# Editing a minibinder against an SDR family oxidoreductase

A lone arginine, the only basic residue in the site, stands at the start of a strand on the target, an SDR family oxidoreductase from the Terrabacteria group. Nearby lies a helix rich in alanine and leucine.

Target sequence: MDIRVNSVAPGAIDTPMLRGALEQFGFTEEEYAPQLSLLNRFGKASEIAQASLWLASDASSYVTGTTIHVDAGYTSR

Starting minibinder, 68 residues: GRTYFLKIVRDRDKDTAKVYIFDSEKGEPLAERTIPLDDVDELANFILEADPSSPLSGFRVIVEEEDQ

Co-folded model of the target and the binder:
């Protein structure tokens, strides 16, 4: 049995916590997301889940011991 | 932030996986669910449910295959 272990490092994700903070301070995603994302939008939890499923699939069979940054380029700027 | 572990145990004979969330490398899982391998939304909901206040500061993904 082979075990593969990787990390997923999300960026700014559209969650109830983030939406609540934006509403509290009066910011829109259009105003705030460009500071955190090269794609100028927040990510979705499903986009993080997709990376996790890819890591679980045979399509990533040679991938282990690494970090997948799902953050719209935030950490690679 | 806390580091969470998402453990995915695949069954080669099925189109589902057993998915676990842990808040440490040792101990009992915080949550578990059987999820279809292609159901992105169900996995997303499972991840969000584990820690809605800070679910995505980072987590390790452990992939194992179930021995038969």
């Amino acid at each position: 049995m082979d075990i593969r272990v990787n990390s997923v490092a999300p960026g700014a994700i559209d969650t109830p916590m983030l939406r609540g903070a934006l509403e509290q301070f009066g910011f829109t995603e259009e105003e705030y997301a460009p500071q955190l994302s090269l794609l100028n939008r927040f990510g979705k939890a499903s986009e993080i889940a997709q990376a996790s499923l890819w890591l679980a699939s045979d399509a990533s069979s040679y991938v282990t011991g690494t970090t997948i940054h799902v953050d719209a380029g935030y950490t690679s700027r | 932030g806390r580091t969470y572990f998402l453990k995915i145990v695949r069954d080669r004979d099925k189109d589902t996986a057993k998915v676990y969330i842990f808040d440490s490398e040792k101990g009992e899982p915080l949550a578990e669910r059987t999820i279809p391998l292609d159901d992105v939304d169900e996995l997303a909901n499972f991840i969000l449910e584990a820690d809605p206040s800070s679910p995505l500061s980072g987590f390790r993904v452990i992939v194992e295959e179930e021995d038969q």

The binder's fourth strand pairs with target R4, N6 and V8, while its first helix rests against the target helix running from A45 to A56. All structures and effects of edits are inferred from computational prediction, not measured. Each mutant is built on, and compared with, the incumbent, the best design so far. Edits always name binder positions.

1. The mutant is R10H/D67N. Binder R10 forms a salt bridge with target D58, hydrogen-bonds to the backbone of target A56 and lies near the like-charged target R4; binder D67, in a loop, has no stable contact. Predicted classification: affinity-reducing. The mutant cannot be placed on the target with confidence. Losing the arginine's polar bonds is a plausible cause, though neither edit is tested alone.

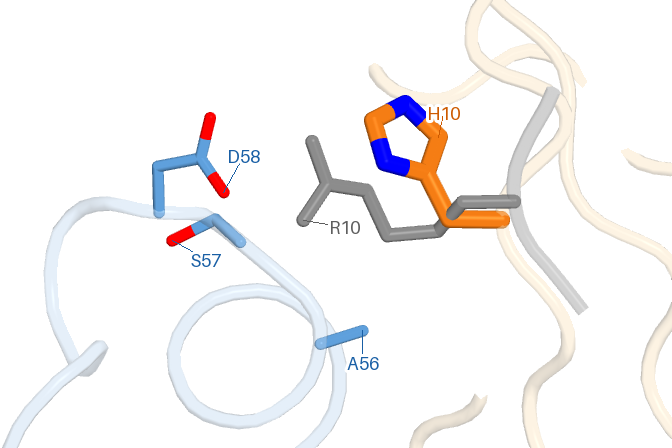
R10H, with the old side chain in gray, the new one in orange and target A56, S57 and D58 in blue. Only one of the repeated predictions is pictured each time, with dashes for its possible hydrogen bonds; a bond that most other predictions lack is treated as absent in the text.

2. L48F/S54L changes a first-helix leucine that rests on target A45 and a loop serine with no lasting contact. Were the binder to take on both, the expected result would be improved binding, and this mutant becomes the incumbent. F48 reaches target I13, A45 and I48, and L54 grazes target P10, while binder A44 and L56 leave target S46 and I13, respectively. Broader hydrophobic coverage may help, but the credit belongs to the pair.

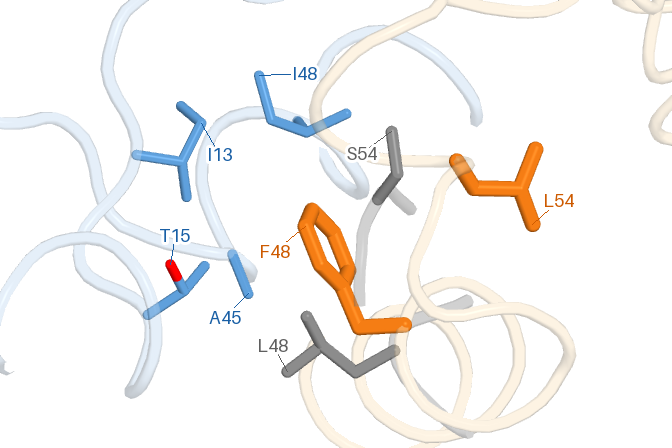
L48F/S54L beside target I13, T15, A45 and I48.

3. R60W replaces a fourth-strand arginine that only brushes target N6 and S7. Where this edit is made, predicted affinity is roughly preserved, and the incumbent stays. W60 lies against target V5, N6 and S7, and binder F59 adds a backbone hydrogen bond to target S7. The added contacts bring no evident benefit.

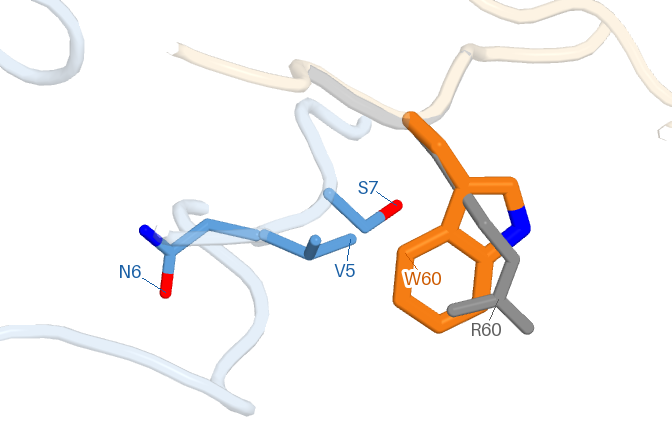
R60W alongside target V5, N6 and S7.

4. L37H/F59G alters a loop leucine that grazes target L53 and a fourth-strand phenylalanine that pairs backbones with target V8 and packs against target V8 and I48. The predicted binding outcome, relative to the incumbent, is a large loss. No reliable bound arrangement emerges. Glycine removes the ring and favors strands poorly, so F59G is the likelier cause, although the histidine may contribute.

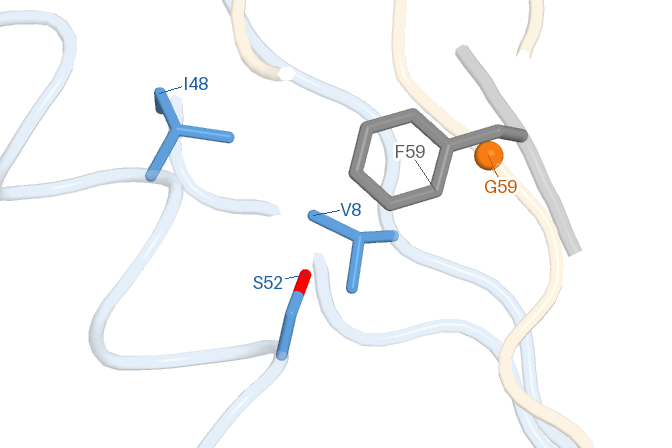
F59G with target V8, I48 and S52.

5. In I8M/A44Y/R60Y, the old first-strand isoleucine touches target A56, the helix alanine touches target A45, and the arginine skims target N6 and S7. The combination appears detrimental to modelled binding. M8 and Y44 keep the same partners, Y60 meets target S7, and binder L56 gains target T15, but binder F48 loses target I13, A45 and I48. A tyrosine in place of a small alanine may displace the helix, though no edit is isolated.

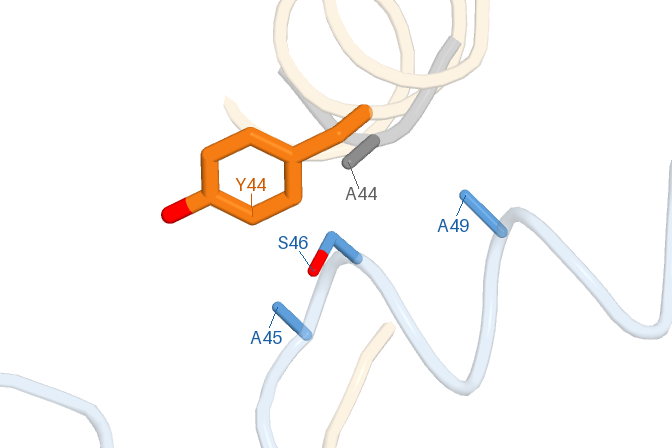
A44Y near target A45, S46 and A49.

6. V63I enlarges a fourth-strand valine that pairs backbones with target R4 and rests on target A56. Predicted classification: affinity-reducing. I63 keeps both interactions and adds target L55, so the contacts do not explain the loss. The space may simply fit valine better.

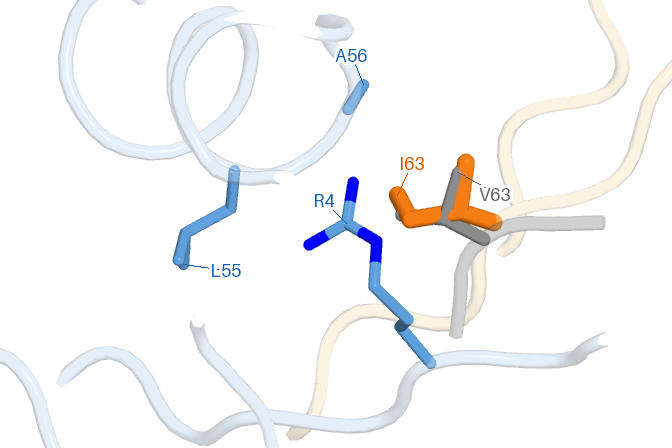
V63I among target R4, L55 and A56.

7. L6F replaces a first-strand leucine in marginal contact with target S52. Were the binder to adopt it, the computed result would be a large loss of binding. F6 has no stable target partner, binder F48 loses target I13, and binder S53 picks up target M17. These changes elsewhere suggest that the ring disturbs the binder's own packing.

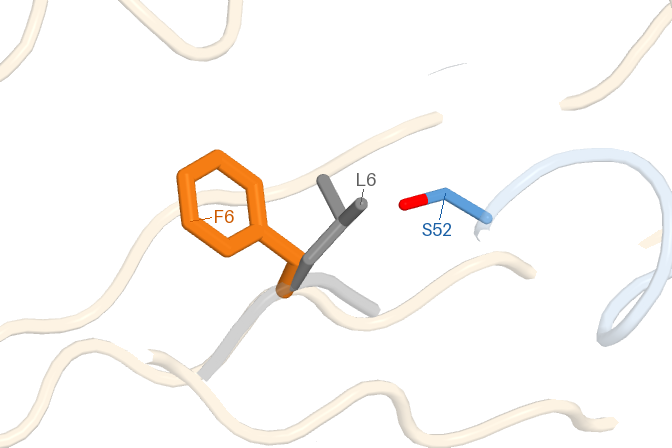
L6F with target S52.

8. L56F/R60Q/I62W edits a loop leucine that grazes target M17, the arginine that brushes target N6 and S7, and a fourth-strand isoleucine lying on target V5. Where these edits are made, predicted affinity slips. F56 settles against target M17, Q60 against target V5, and W62 against target I3 and V5. The fuller packing does not account for the decline, and the effects cannot be separated.

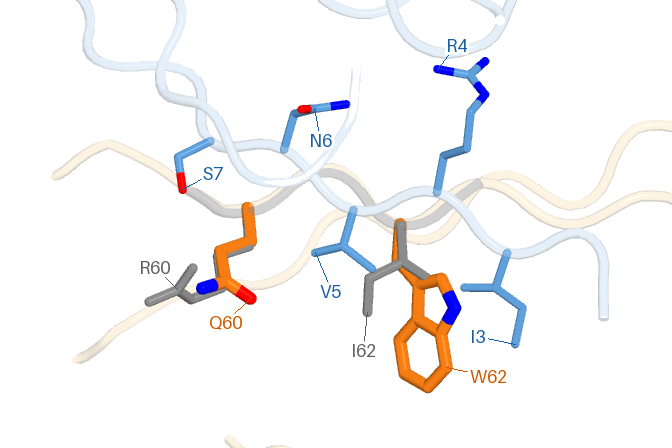
R60Q/I62W along the target stretch from I3 to S7.

9. I8A shortens the isoleucine that rests on target A56. Against the incumbent, the modelled binding outcome is a loss. A8 scarcely reaches that alanine. The binder's helix contacts also shift: V40 and I47 gain target A49, A44 regains target S46, and F48 loses target I13, A45 and I48. Isoleucine probably fills space over the small target residue that alanine leaves empty.

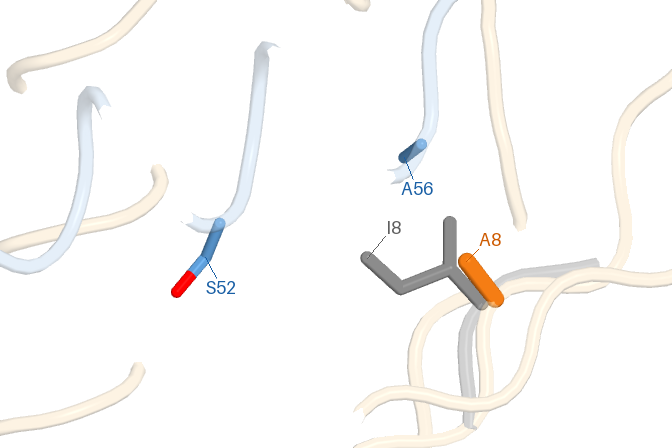
I8A near target S52 and A56.

10. R60N/I62Y changes the arginine skimming target N6 and S7 and the isoleucine on target V5. The pair appears detrimental to predicted binding. N60 hydrogen-bonds to target S7, Y62 stays on target V5, and binder V40 gains target A49, while binder F48 and E64 lose target I13 and I3, respectively. As in mutant 8, an aromatic at 62 accompanies an amide at 60, and either could be the liability.

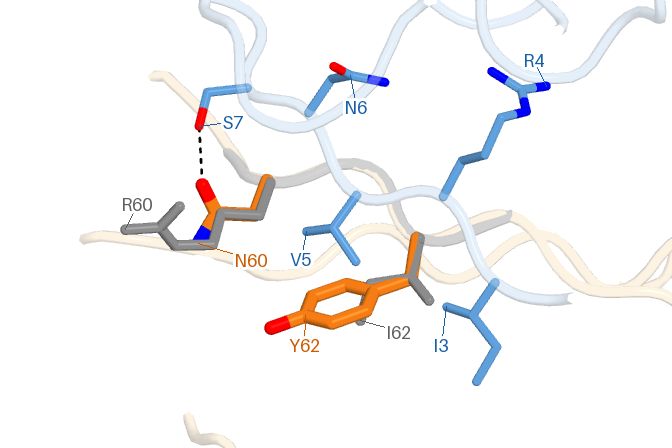
R60N/I62Y with target I3, R4, V5, N6 and S7.

11. I62V trims the isoleucine that lies on target V5. Predicted classification: affinity-neutral, so the incumbent keeps I62. V62 holds the same contact, suggesting that a smaller beta-branched side chain, well suited to a strand, is enough here.

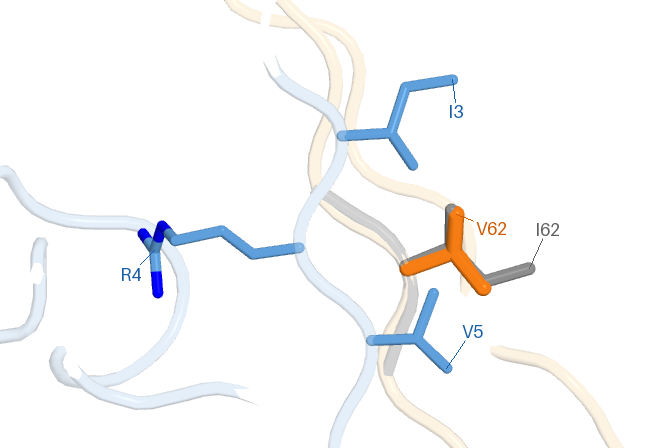
I62V beside target I3, R4 and V5.

12. L37M replaces the loop leucine that just reaches target L53. Were the binder to take it on, the predicted result would be an improvement in binding, and the edit is carried forward. M37 packs against target A56. Its flexible, unbranched chain probably reaches a nonpolar spot that leucine misses.

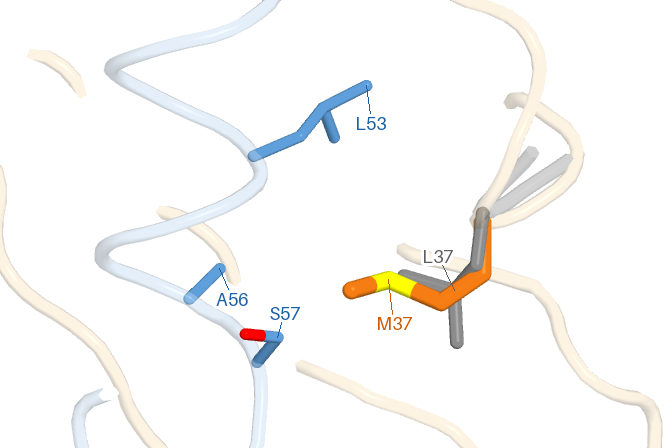
L37M near target L53, A56 and S57.

13. D41E/S53D/D67P changes a helix aspartate that grazes target S46 and two loop residues without stable contacts. Where these edits are made, computed affinity climbs, and all three join the incumbent. E41 still only grazes target S46, D53 and P67 find no steady partner, and binder M37 loses target A56. The contacts leave this gain unexplained.

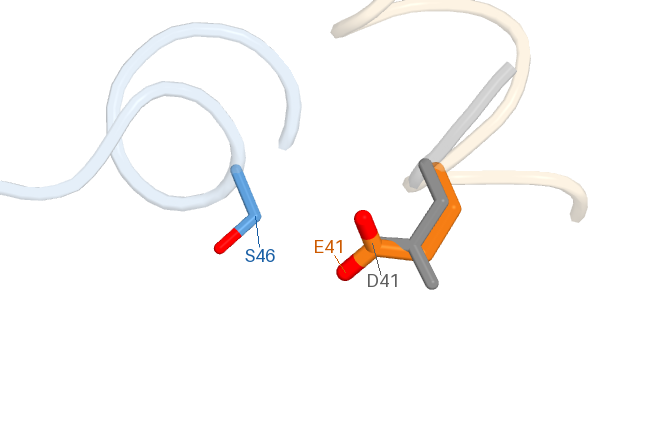
D41E with target S46.

14. R60I replaces the strand arginine, now in light contact with target V5, N6 and S7. Relative to the incumbent, the predicted binding outcome is a gain, and the edit is kept. I60 touches the same residues just as lightly. Binder M37, V40 and A44 gain target A56, A49 and S46, respectively, while binder F48 loses target I13, T15 and A45. Beta branching may steady the paired strand, something that the tryptophan, tyrosine, glutamine and asparagine tried here all lack.

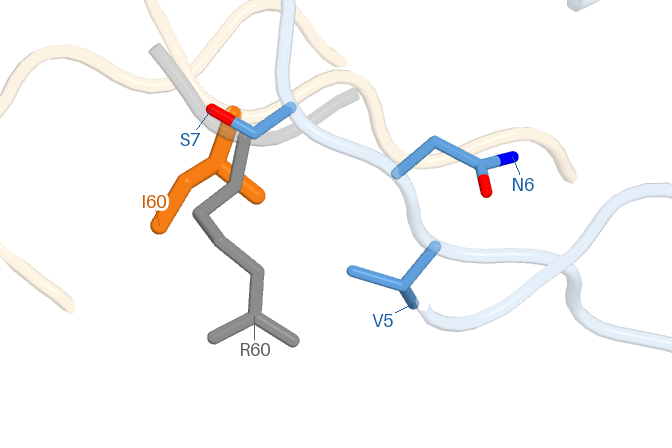
R60I alongside target V5, N6 and S7.

15. V40I/E41I edits neighbors in the first helix: the valine sits among target S46, A49, Q50 and L53, and the glutamate brushes target S46. The pair appears severely detrimental to modelled binding. I40 retains only target Q50 and L53, I41 has no lasting contact, and binder M37 leaves target A56. Crowding at 40 or the loss of a polar, helix-friendly residue at 41 could be responsible.

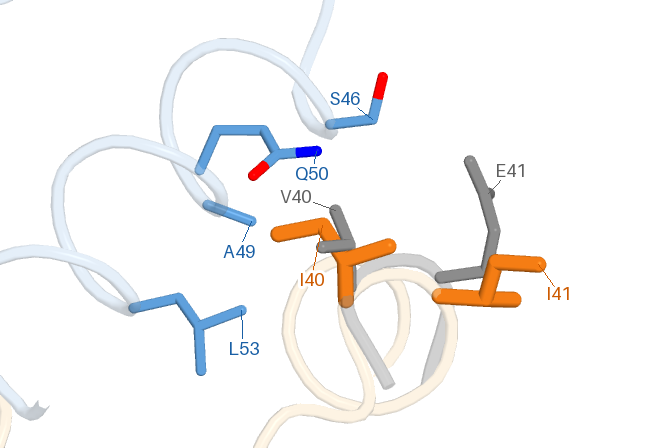
V40I/E41I with target S46, A49, Q50 and L53.

16. L56F/G58R changes a loop leucine now nestled against target A12, I13, T15 and M17, and a loop glycine that skims target V8 and P10. Predicted classification: affinity-reducing. F56 touches target L18 instead, R58 hydrogen-bonds to target S7 and lies against target S7 and A9, and binder P55 trades target A45 for I13. The loop may need leucine's shape, consistent with mutant 8, or glycine's backbone freedom.

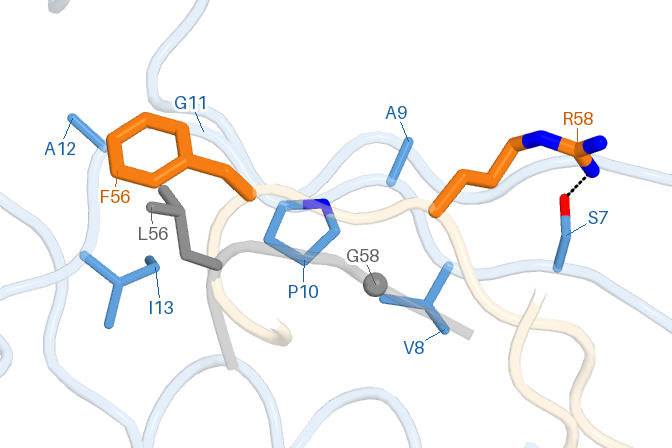
L56F/G58R along the target stretch from S7 to I13.

The best design overall is mutant 14, which carries L37M/D41E/L48F/S53D/S54L/R60I/D67P. Its modelled interface is confident, and its predicted binding is far better than that of the starting design.

Final sequence: GRTYFLKIVRDRDKDTAKVYIFDSEKGEPLAERTIPMDDVEELANFIFEADPDLPLSGFIVIVEEEPQ

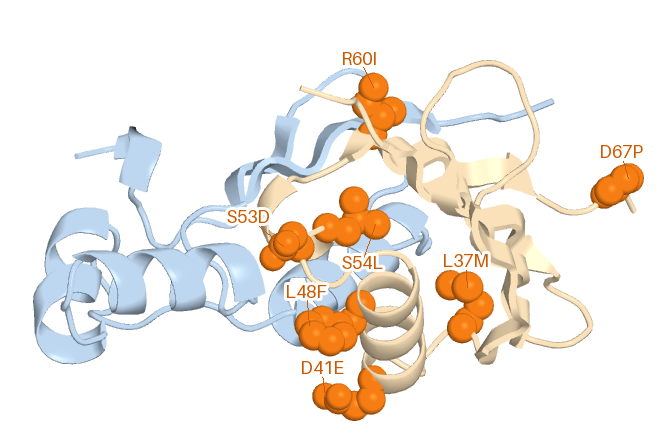
The final complex, with the target in pale blue, the binder in pale orange and side chains that differ from the start as orange spheres.

For this target, the predictions favor a paired strand flanked by closely fitted hydrophobic side chains. Binder F59, V61 and V63 make backbone hydrogen bonds to target V8, N6 and R4 and pack against target I48, L55 and A56. Beta-branched residues suit the positions between them: isoleucine at 60, and isoleucine or valine at 62. Binder I8 and M37 cover target A56, while binder V40, L43 and A44 line the target helix.

At the edges, binder R10 and R12 form salt bridges with target D58. The binder loop bearing P52, D53, P55 and L56 covers the target region from A12 to M17, and in the final model binder D53 hydrogen-bonds to the backbone of target M17. Binder F48 is retained, but its early contacts appear dispensable.

The predictions disfavor phenylalanine at binder position 6, alanine at 8 and isoleucine at 63, each tested alone. Evidence from combined edits also cautions against giving up R10 or F59, enlarging V40 or A44, and placing aromatics at 56 or 62. Extra contacts alone are a poor guide to predicted binding here, where side-chain size and shape seem to matter more.